User: How does a nanobody grip a surface where prolines and small hydrophobic side chains lie among charged residues? That is the problem at this site on the fructose-1-phosphate phosphatase YqaB.

Target: MPESPVAVLDIDGTLIDSNYQHALAWYRALRSVDEIHPVWRLHRLIGMGGDQLVTEIGGADLERRAGDRARERQGEEVDALLAEMSPLPGARDLLTAVKKRGHRLVLASSAQQRHVDAFLDKLDARDLVDAWTSSADVENSKPAPDLLETALKKLGVPADTPSVVVGDSVWDIEAAKRAGMPAIAVRSGGFGDDELRHAGAIALYDTPGDLARSLDETPLA

Starting nanobody: QVQLVESGGGMVQPGGSLRLSCAASGFTFSEYGMSWVRRAPGKGPEWVSTILLGGRFKYYADSVKGRFTISRDNAKNTLYLQMNSLKPEDTALYYCARVKFLTRGEIEFDYWGQGTQVTVSS

A model of the two together, with the target as the first chain:
């Protein structure tokens, strides 16, 4: 009998209301290295890992000059904002509904390990999820597919195991497409309907709770 | 320009088999879900089957489950429909369509082929 597909879920913007806090943290971190970039532009890049975001916002010269320092400082700025980052409406309901249907469940995050740990605590998710990733687990972040491939590896399943991605950003959708996985999008990360559809999302829901109630319409039935 | 060209239709007796093909060009085939939709004489379009990118997720209308198998070969940019145990009610013009979006029980398609005729009669 074929097994249920793996559910690969992003955390930031998908389960935790954190995208704008991350954007603010990047703003402050880059400012500390004499780089001023508007927060709205930084939000456009949230969902990328820090290994790609610095180059994307400031080019190879910025990455070379201050990339490591900016990433370290951004982590410190996130530490200060962490307490206010709350689960999105229905986030735990989604995790429960996915597990109830028999899916293996992995959280694919490029956030730092200590931040992923805090998010798992906020979601009360450690007993529900089968595995998770952090920035320590990947060499290339979204939109490269490396994070998704690593998530399957941590779960102990073959790379070609049928999998469905749930994410909030065009970067999630692009990574999924490159990995040959269908992607369901949620709006809760602040990316627009048209851009999520154009990036290749096969379905779109307002919140993780909305998706939880609608799973039977999706490949996570 | 996106092109979808179906082939493999024909006449067959009840209980027979046919294999339809759809050659795709003008886009990155592997990045899109694909469907078969049929139109019987005097009826509107009826969704038959969908296969998502990667080829791992396959869906069928109740009327064809167990008899039809959808597949894709991304190296050849080709979609297939294997139709077994054919019945007179399977008589229709069969279209290949590219999936644009799926949500809440609806499928949107943005490109269609011209169709290939399947006729099942004694």
């Amino acid at each position: 009998m074929p097994e249920s597909p793996v559910a690969v879920l992003d955390i930031d913007g998908t389960l935790i209301d954190s995208n704008y806090q991350h954007a603010l943290a990047w703003y402050r971190a880059l400012r500390s290295v004499d780089e001023i970039h508007p927060v709205w532009r930084l939000h456009r890049l949230i969902g990328m890992g820090g290994d790609q975001l610095v180059t994307e916002i400031g080019g190879a010269d910025l990455e070379r000059r201050a990339g490591d320092r900016a990433r370290e400082r951004q982590g410190e700025e996130v530490d200060a904002l962490l307490a206010e980052m709350s689960p999105l409406p229905g986030a735990r309901d989604l995790l429960t509904a996915v597990k109830k249907r028999g899916h293996r469940l992995v959280l694919a995050s490029s956030a730092q390990q200590r931040h992923v740990d805090a998010f798992l605590d906020k979601l009360d998710a450690r007993d529900l999820v089968d595995a998770w990733t952090s920035s320590a687990d990947v060499e290339n972040s979204k939109p490269a597919p490396d994070l998704l491939e690593t998530a399957l590896k941590k779960l102990g399943v073959p790379a070609d195991t049928p999998s469905v991605v749930v994410g909030d950003s065009v970067w999630d959708i692009e990574a999924a497409k490159r990995a040959g996985m269908p992607a369901i999008a949620v709006r809760s990360g602040g990316f627009g309907d048209d851009e999520l559809r154009h990036a290749g999302a096969i379905a779109l829901y307002d919140t993780p709770g909305d998706l939880a109630r609608s799973l039977d319409e999706t490949p996570l039935a | 320009q996106v092109q979808l060209v179906e082939s493999g239709g024909g006449m067959v007796q009840p209980g027979g088999s046919l294999r339809l093909s759809c050659a795709a060009s003008g886009f990155t085939f592997s990045e899109y879900g694909m469907s078969w939709v049929r139109r019987a004489p005097g009826k509107g379009p009826e969704w038959v089957s969908t296969i998502l990118l990667g080829g791992r997720f396959k869906y069928y209308a109740d009327s064809v489950k167990g008899r039809f198998t959808i597949s894709r070969d991304n190296a050849k940019n080709t979609l297939y429909l294997q139709m077994n145990s054919l019945k007179p009610e399977d008589t229709a013009l069969y279209y290949c369509a590219r999936v644009k979006f799926l949500t809440r029980g609806e499928i949107e398609f943005d490109y269609w082929g011209q169709g290939t005729q399947v006729t099942v009669s004694s």

Advisor: It has to cover nonpolar surface while leaving charges and backbone polar groups with water or a partner. All binding effects here are estimated from computed structures, and none is tested by experiment. Numbering runs sequentially along each chain, not by an antibody scheme.

User: The start is our incumbent. What does glutamine in place of its Glu31 do in the first round?

Advisor: It ranks worse. Glu31, in CDR1, lies against target Lys177, and the variant has no reliable placement. Glutamine is similar in size, so the lost negative charge may be responsible.

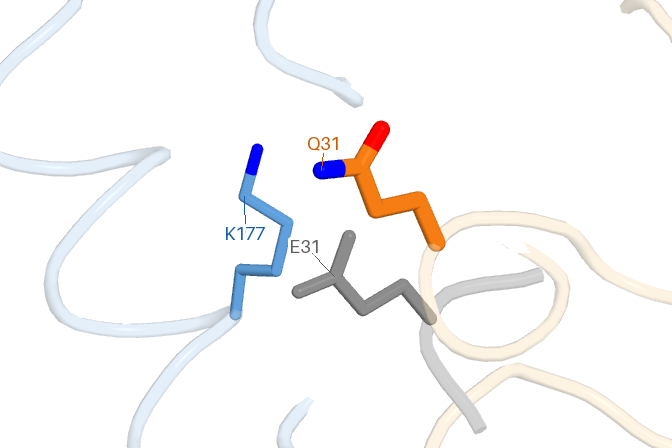
Glutamine in place of Glu31 near target Lys177, with old side chains gray, new ones orange and target residues blue. Dashes in these pictures mark polar contacts in a single prediction; the text counts only contacts that most of the models share.

User: Lysine in place of Arg56, with proline in place of Phe57?

Advisor: The predicted effect is negative. In CDR2, Arg56 hydrogen-bonds to the backbone of target Asp160, while Phe57 covers target Pro5, Pro162, Ser163, Val164, Pro182 and Pro219. The variant's position is uncertain. Proline removes the aromatic ring and constrains the backbone, though either replacement could contribute.

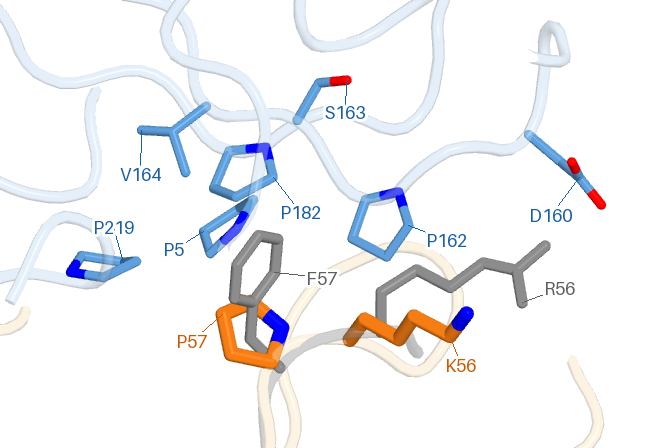
Lys56 and Pro57 overlaid on the incumbent's pose, near target Asp160, Pro162 and Pro182.

User: Tyrosine in place of Phe101 and asparagine in place of Gly105?

Advisor: This CDR3 pair ranks lower. Phe101 rests against target Arg197, Ile202, Ala203 and Leu204, and Gly105 grazes target Glu217. Both replacements add polar bulk, but without a dependable structure the cause stays open.

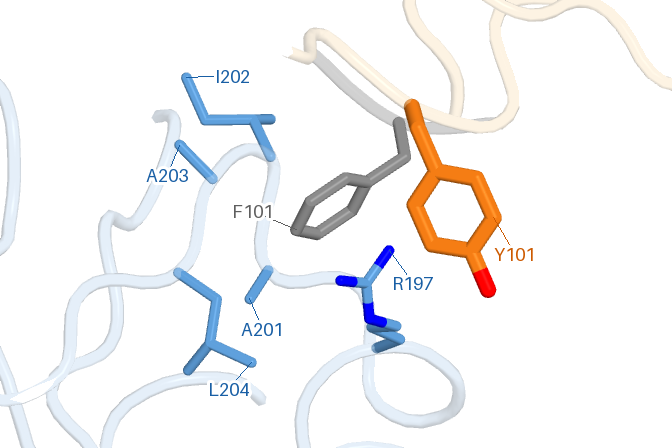
Tyr101 overlaid on the incumbent's pose, near target Arg197 and Ala201 through Leu204.

User: What about tyrosine in place of Phe57 and serine in place of Thr103?

Advisor: Binding is predicted to be weaker, with no settled arrangement. Thr103 only brushes target Glu217. A hydroxyl may suit Phe57's largely nonpolar surroundings poorly, but that replacement is not isolated.

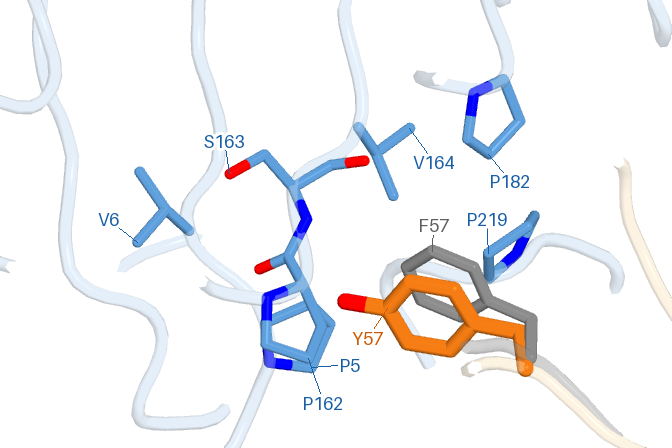
Tyr57 overlaid on the incumbent's pose, near target Pro5, Val164, Pro182 and Pro219.

User: Leucine in place of Phe101, alone?

Advisor: It ranks worse, and its docking is unclear. Leucine may fit the surface around target Arg197 and Ile202 less well than the ring, despite also being hydrophobic.

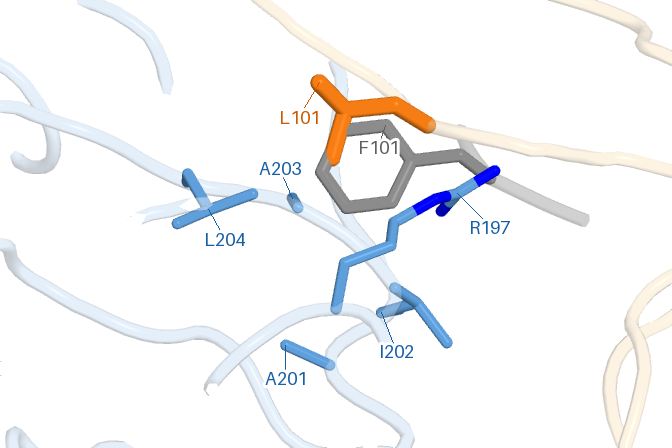
Leucine in place of Phe101, near target Arg197 and Ala201 through Leu204.

User: Phenylalanine in place of Arg56?

Advisor: This ranks far better and becomes the incumbent. Phe56 keeps the contact with target Pro162 but gives up Asp160, and binder Leu53 gains target Gly180. Binder Phe57 loses Pro162, and binder Arg104 loses its hydrogen bond to target Glu217. An aromatic face against proline plausibly outweighs these losses.

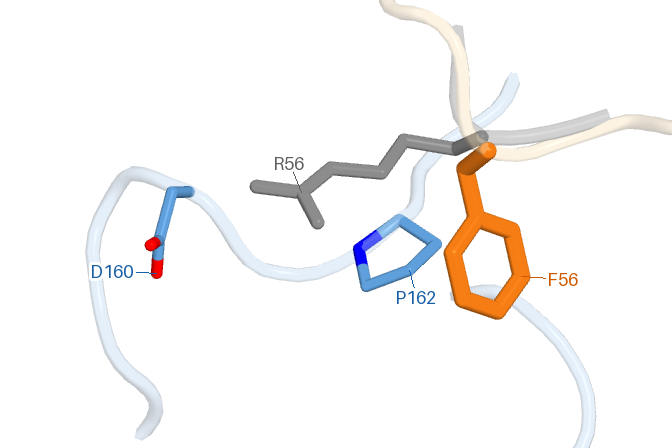
Phenylalanine in place of Arg56, beside target Asp160 and Pro162.

User: Isoleucine in place of Phe101, with phenylalanine in place of Leu102?

Advisor: The pair is predicted to bind more tightly and is carried forward. Ile101 retains only target Arg197, while Phe102 preserves the backbone hydrogen bond with target Ile202. Binder Thr103 and Arg104 now meet target Glu217, with Arg104 bonding backbone to backbone. The loop may sit better overall, though neither replacement can take sole credit.

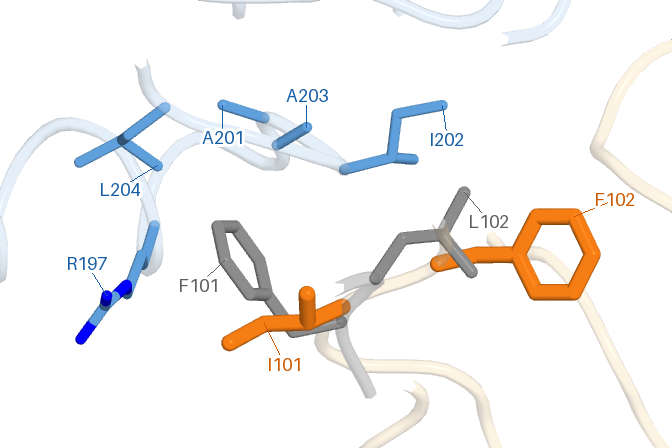
The Ile101 and Phe102 replacements, near target Arg197 and Ala201 through Leu204.

User: Aspartate in place of Leu53?

Advisor: The predicted effect is strongly negative. Leu53 lies across target Lys177, Gly180, Met181 and Pro182, and the variant cannot be placed reliably. Shielding a carboxylate from water there is probably costly, even near a lysine.

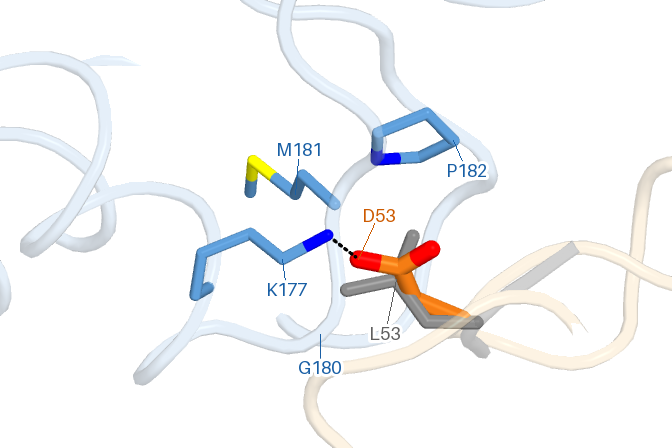
Aspartate in place of Leu53, near target Lys177, Gly180, Met181 and Pro182.

User: Valine in place of Leu53, plus asparagine in place of Gly54?

Advisor: That ranks far lower. Val53 keeps target Gly180 and Met181 but loses Lys177 and Pro182, while Asn54 makes only glancing contacts. Valine's shorter reach may be part of the cost.

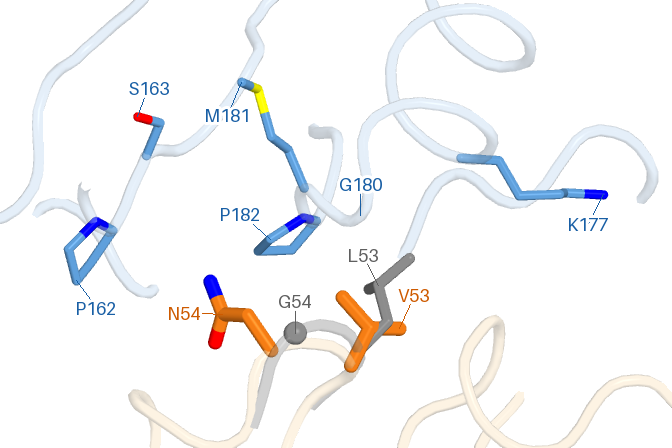
The Val53 and Asn54 replacements, near target Pro162, Lys177, Gly180 and Pro182.

User: Arginine in place of Thr103?

Advisor: Much weaker binding is predicted. Thr103 sits against target Glu217, and no clear binding mode emerges with arginine. Its length may be hard to accommodate despite the complementary charge.

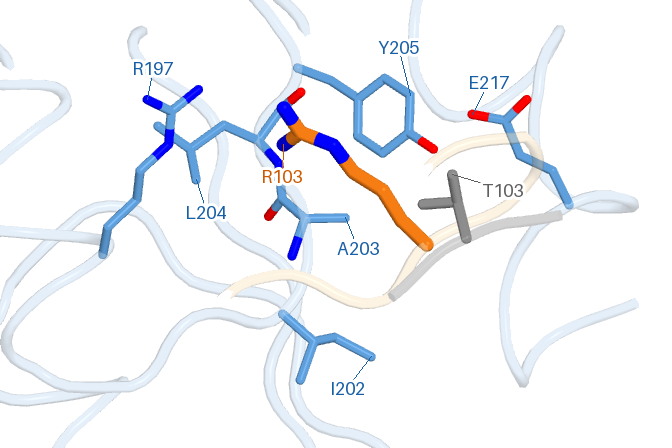
Arg103 overlaid on the incumbent's pose, near target Arg197, Tyr205 and Glu217.

User: Histidine in place of Arg104?

Advisor: It ranks lower. Histidine keeps both the contact and the backbone hydrogen bond with target Glu217, so the contacts do not explain the drop. Less positive charge near an acidic patch is one possibility.

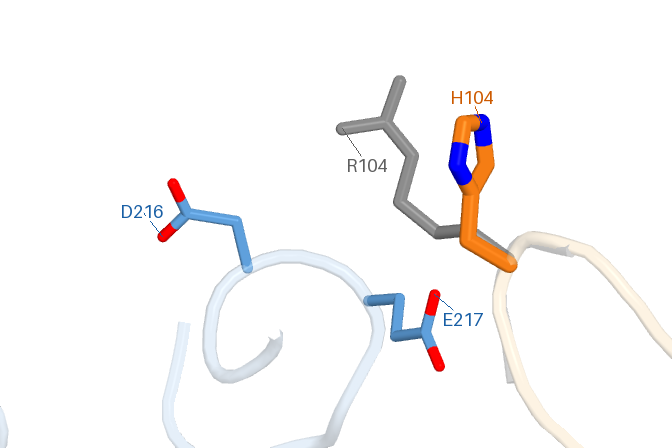
Histidine in place of Arg104, beside target Asp216 and Glu217.

User: And histidine in place of Arg104 together with valine in place of Glu31?

Advisor: The combination ranks far worse, and its geometry is unresolved. Since histidine alone costs less, removing the acid beside target Lys177 probably adds to the penalty.

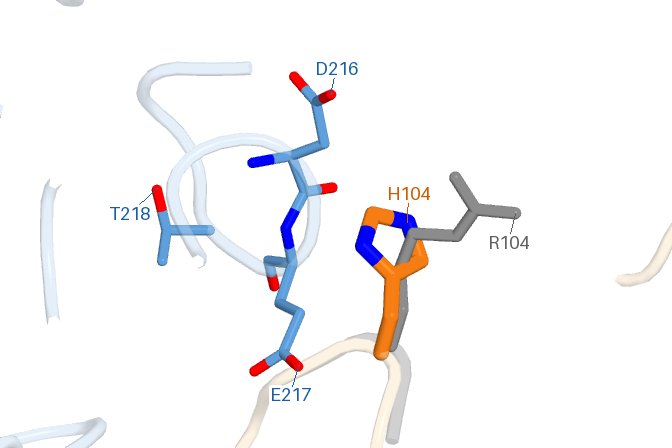
Histidine in place of Arg104, near target Asp216, Glu217 and Thr218.

User: Isoleucine in place of Phe57?

Advisor: It is predicted to bind far more weakly, with no trustworthy placement. A branched aliphatic chain apparently cannot match the ring's coverage of target Pro5, Ser163, Val164, Pro182 and Pro219.

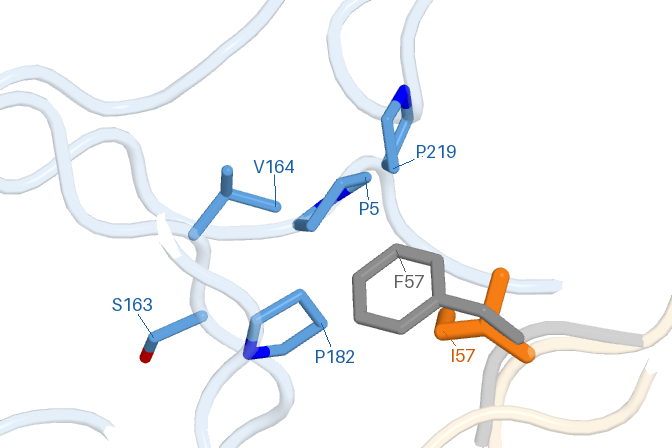
Ile57 overlaid on the incumbent's pose, near target Pro5, Val164, Pro182 and Pro219.

User: Serine in place of Ile101 and tryptophan in place of Thr103?

Advisor: This round has a large negative predicted effect. Ser101 still meets target Arg197, but Trp103 trades target Glu217 for Arg197, Ala203 and Leu204. The backbone hydrogen bonds of binder Phe102 and Arg104 disappear, suggesting that the loop is displaced.

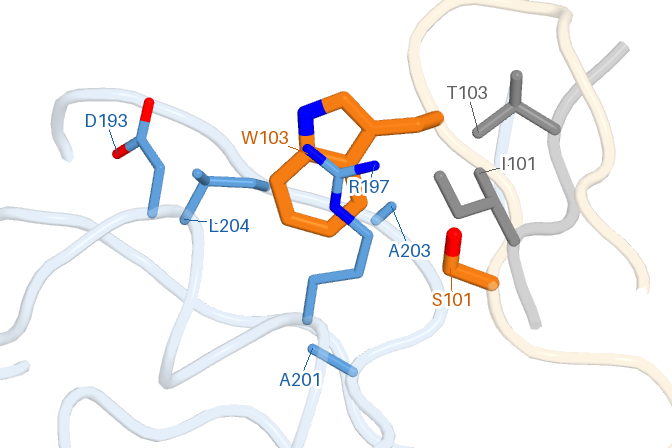
Ser101 and Trp103 near target Arg197, Ala203 and Leu204, with the incumbent overlaid on the new pose.

User: Arginine in place of Lys100 and lysine in place of Gly105?

Advisor: The variant ranks higher and takes over as incumbent. Gly105 has no steady partner, whereas Lys105 forms a salt bridge with target Glu217. Lys100 skims target Ala201 and Ile202, while Arg100 lies against target Arg197 despite their like charges. The salt bridge is a plausible benefit, but the two effects are not separated.

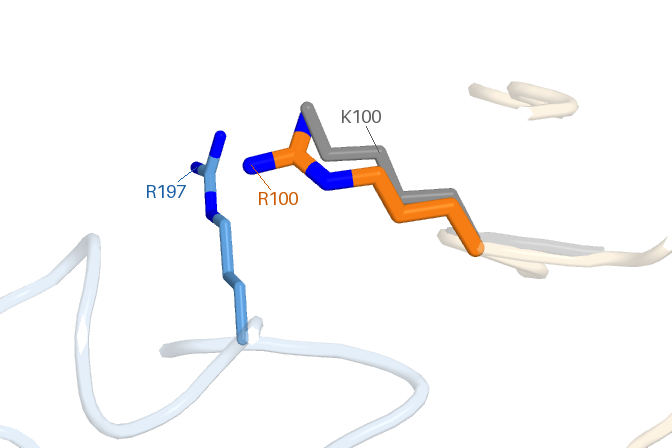
Arginine in place of Lys100, beside target Arg197.

User: Isoleucine in place of Leu52 and leucine in place of Arg100?

Advisor: They rank far worse. Ile52 still touches target Pro182, while Leu100 has only faint contact with target Arg197, Ala201 and Ile202. Looser packing at 100 or altered branching at 52 could be responsible.

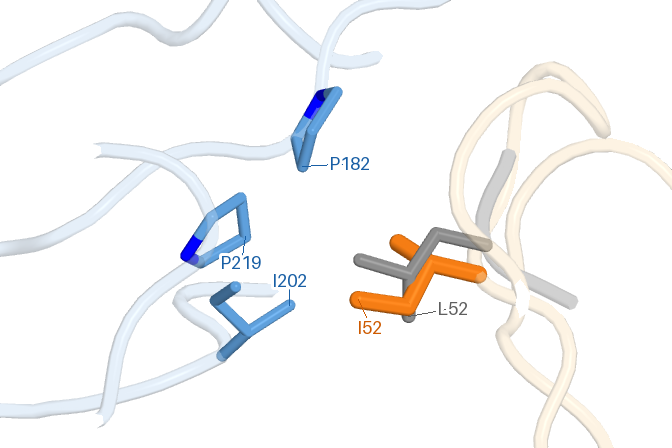
Isoleucine in place of Leu52, near target Pro182, Ile202 and Pro219.

User: Glutamine in place of Leu53 and tyrosine in place of Phe56?

Advisor: Predicted binding weakens. Tyr56 keeps target Pro162, adds Pro2 and hydrogen-bonds to the Glu3 backbone, but Gln53 retains only target Gly180. The lost leucine packing may outweigh those additions.

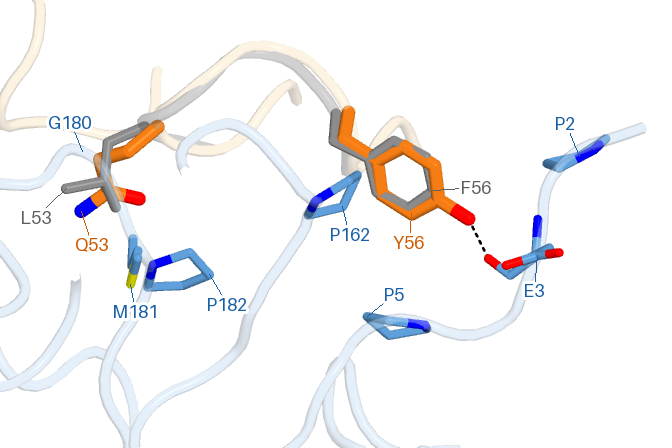
The Gln53 and Tyr56 replacements, near target Pro2, Glu3, Pro162 and Gly180.

User: Which design ranks best overall?

Advisor: The one carrying Phe56, Arg100, Ile101, Phe102 and Lys105. It ranks far better than the start, and its interface is modeled with confidence.

Final nanobody: QVQLVESGGGMVQPGGSLRLSCAASGFTFSEYGMSWVRRAPGKGPEWVSTILLGGFFKYYADSVKGRFTISRDNAKNTLYLQMNSLKPEDTALYYCARVRIFTRKEIEFDYWGQGTQVTVSS

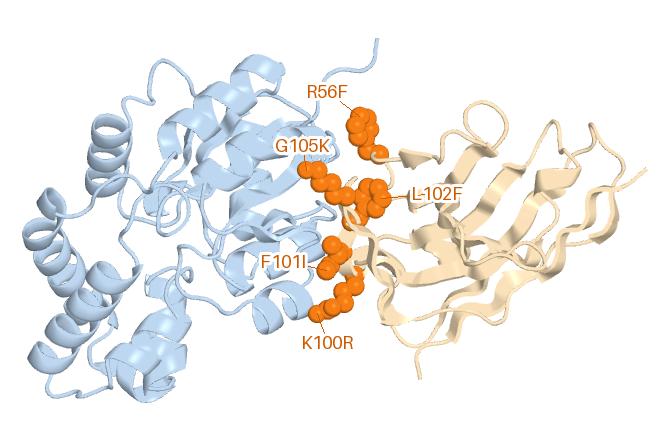
The final complex, with the target pale blue, the binder pale orange and side chains that differ from the start as orange spheres.

User: So what does this target want from a binder?

Advisor: The predictions favor a hydrophobic CDR2 over the target's proline-rich patch: leucines at 52 and 53 against Pro182, phenylalanine at 56 against Pro162, and another at 57 spanning Pro5, Val164 and Pro219. In CDR1, they favor glutamate at 31 beside target Lys177.

In CDR3, they favor backbone hydrogen bonds from 102 and 104 to target Ile202 and Glu217, a compact threonine at 103, and positive side chains at 104 and 105. Arg100 and Ile101 cover target Arg197, though the support for them, as for Phe102 and Lys105, comes from paired replacements.

The lower-ranked variants argue against removing the charge at 31, shorter or polar residues at 53, replacing Phe57, and bulk at 103. Added contacts do not appear to pay when existing packing or backbone bonds are lost.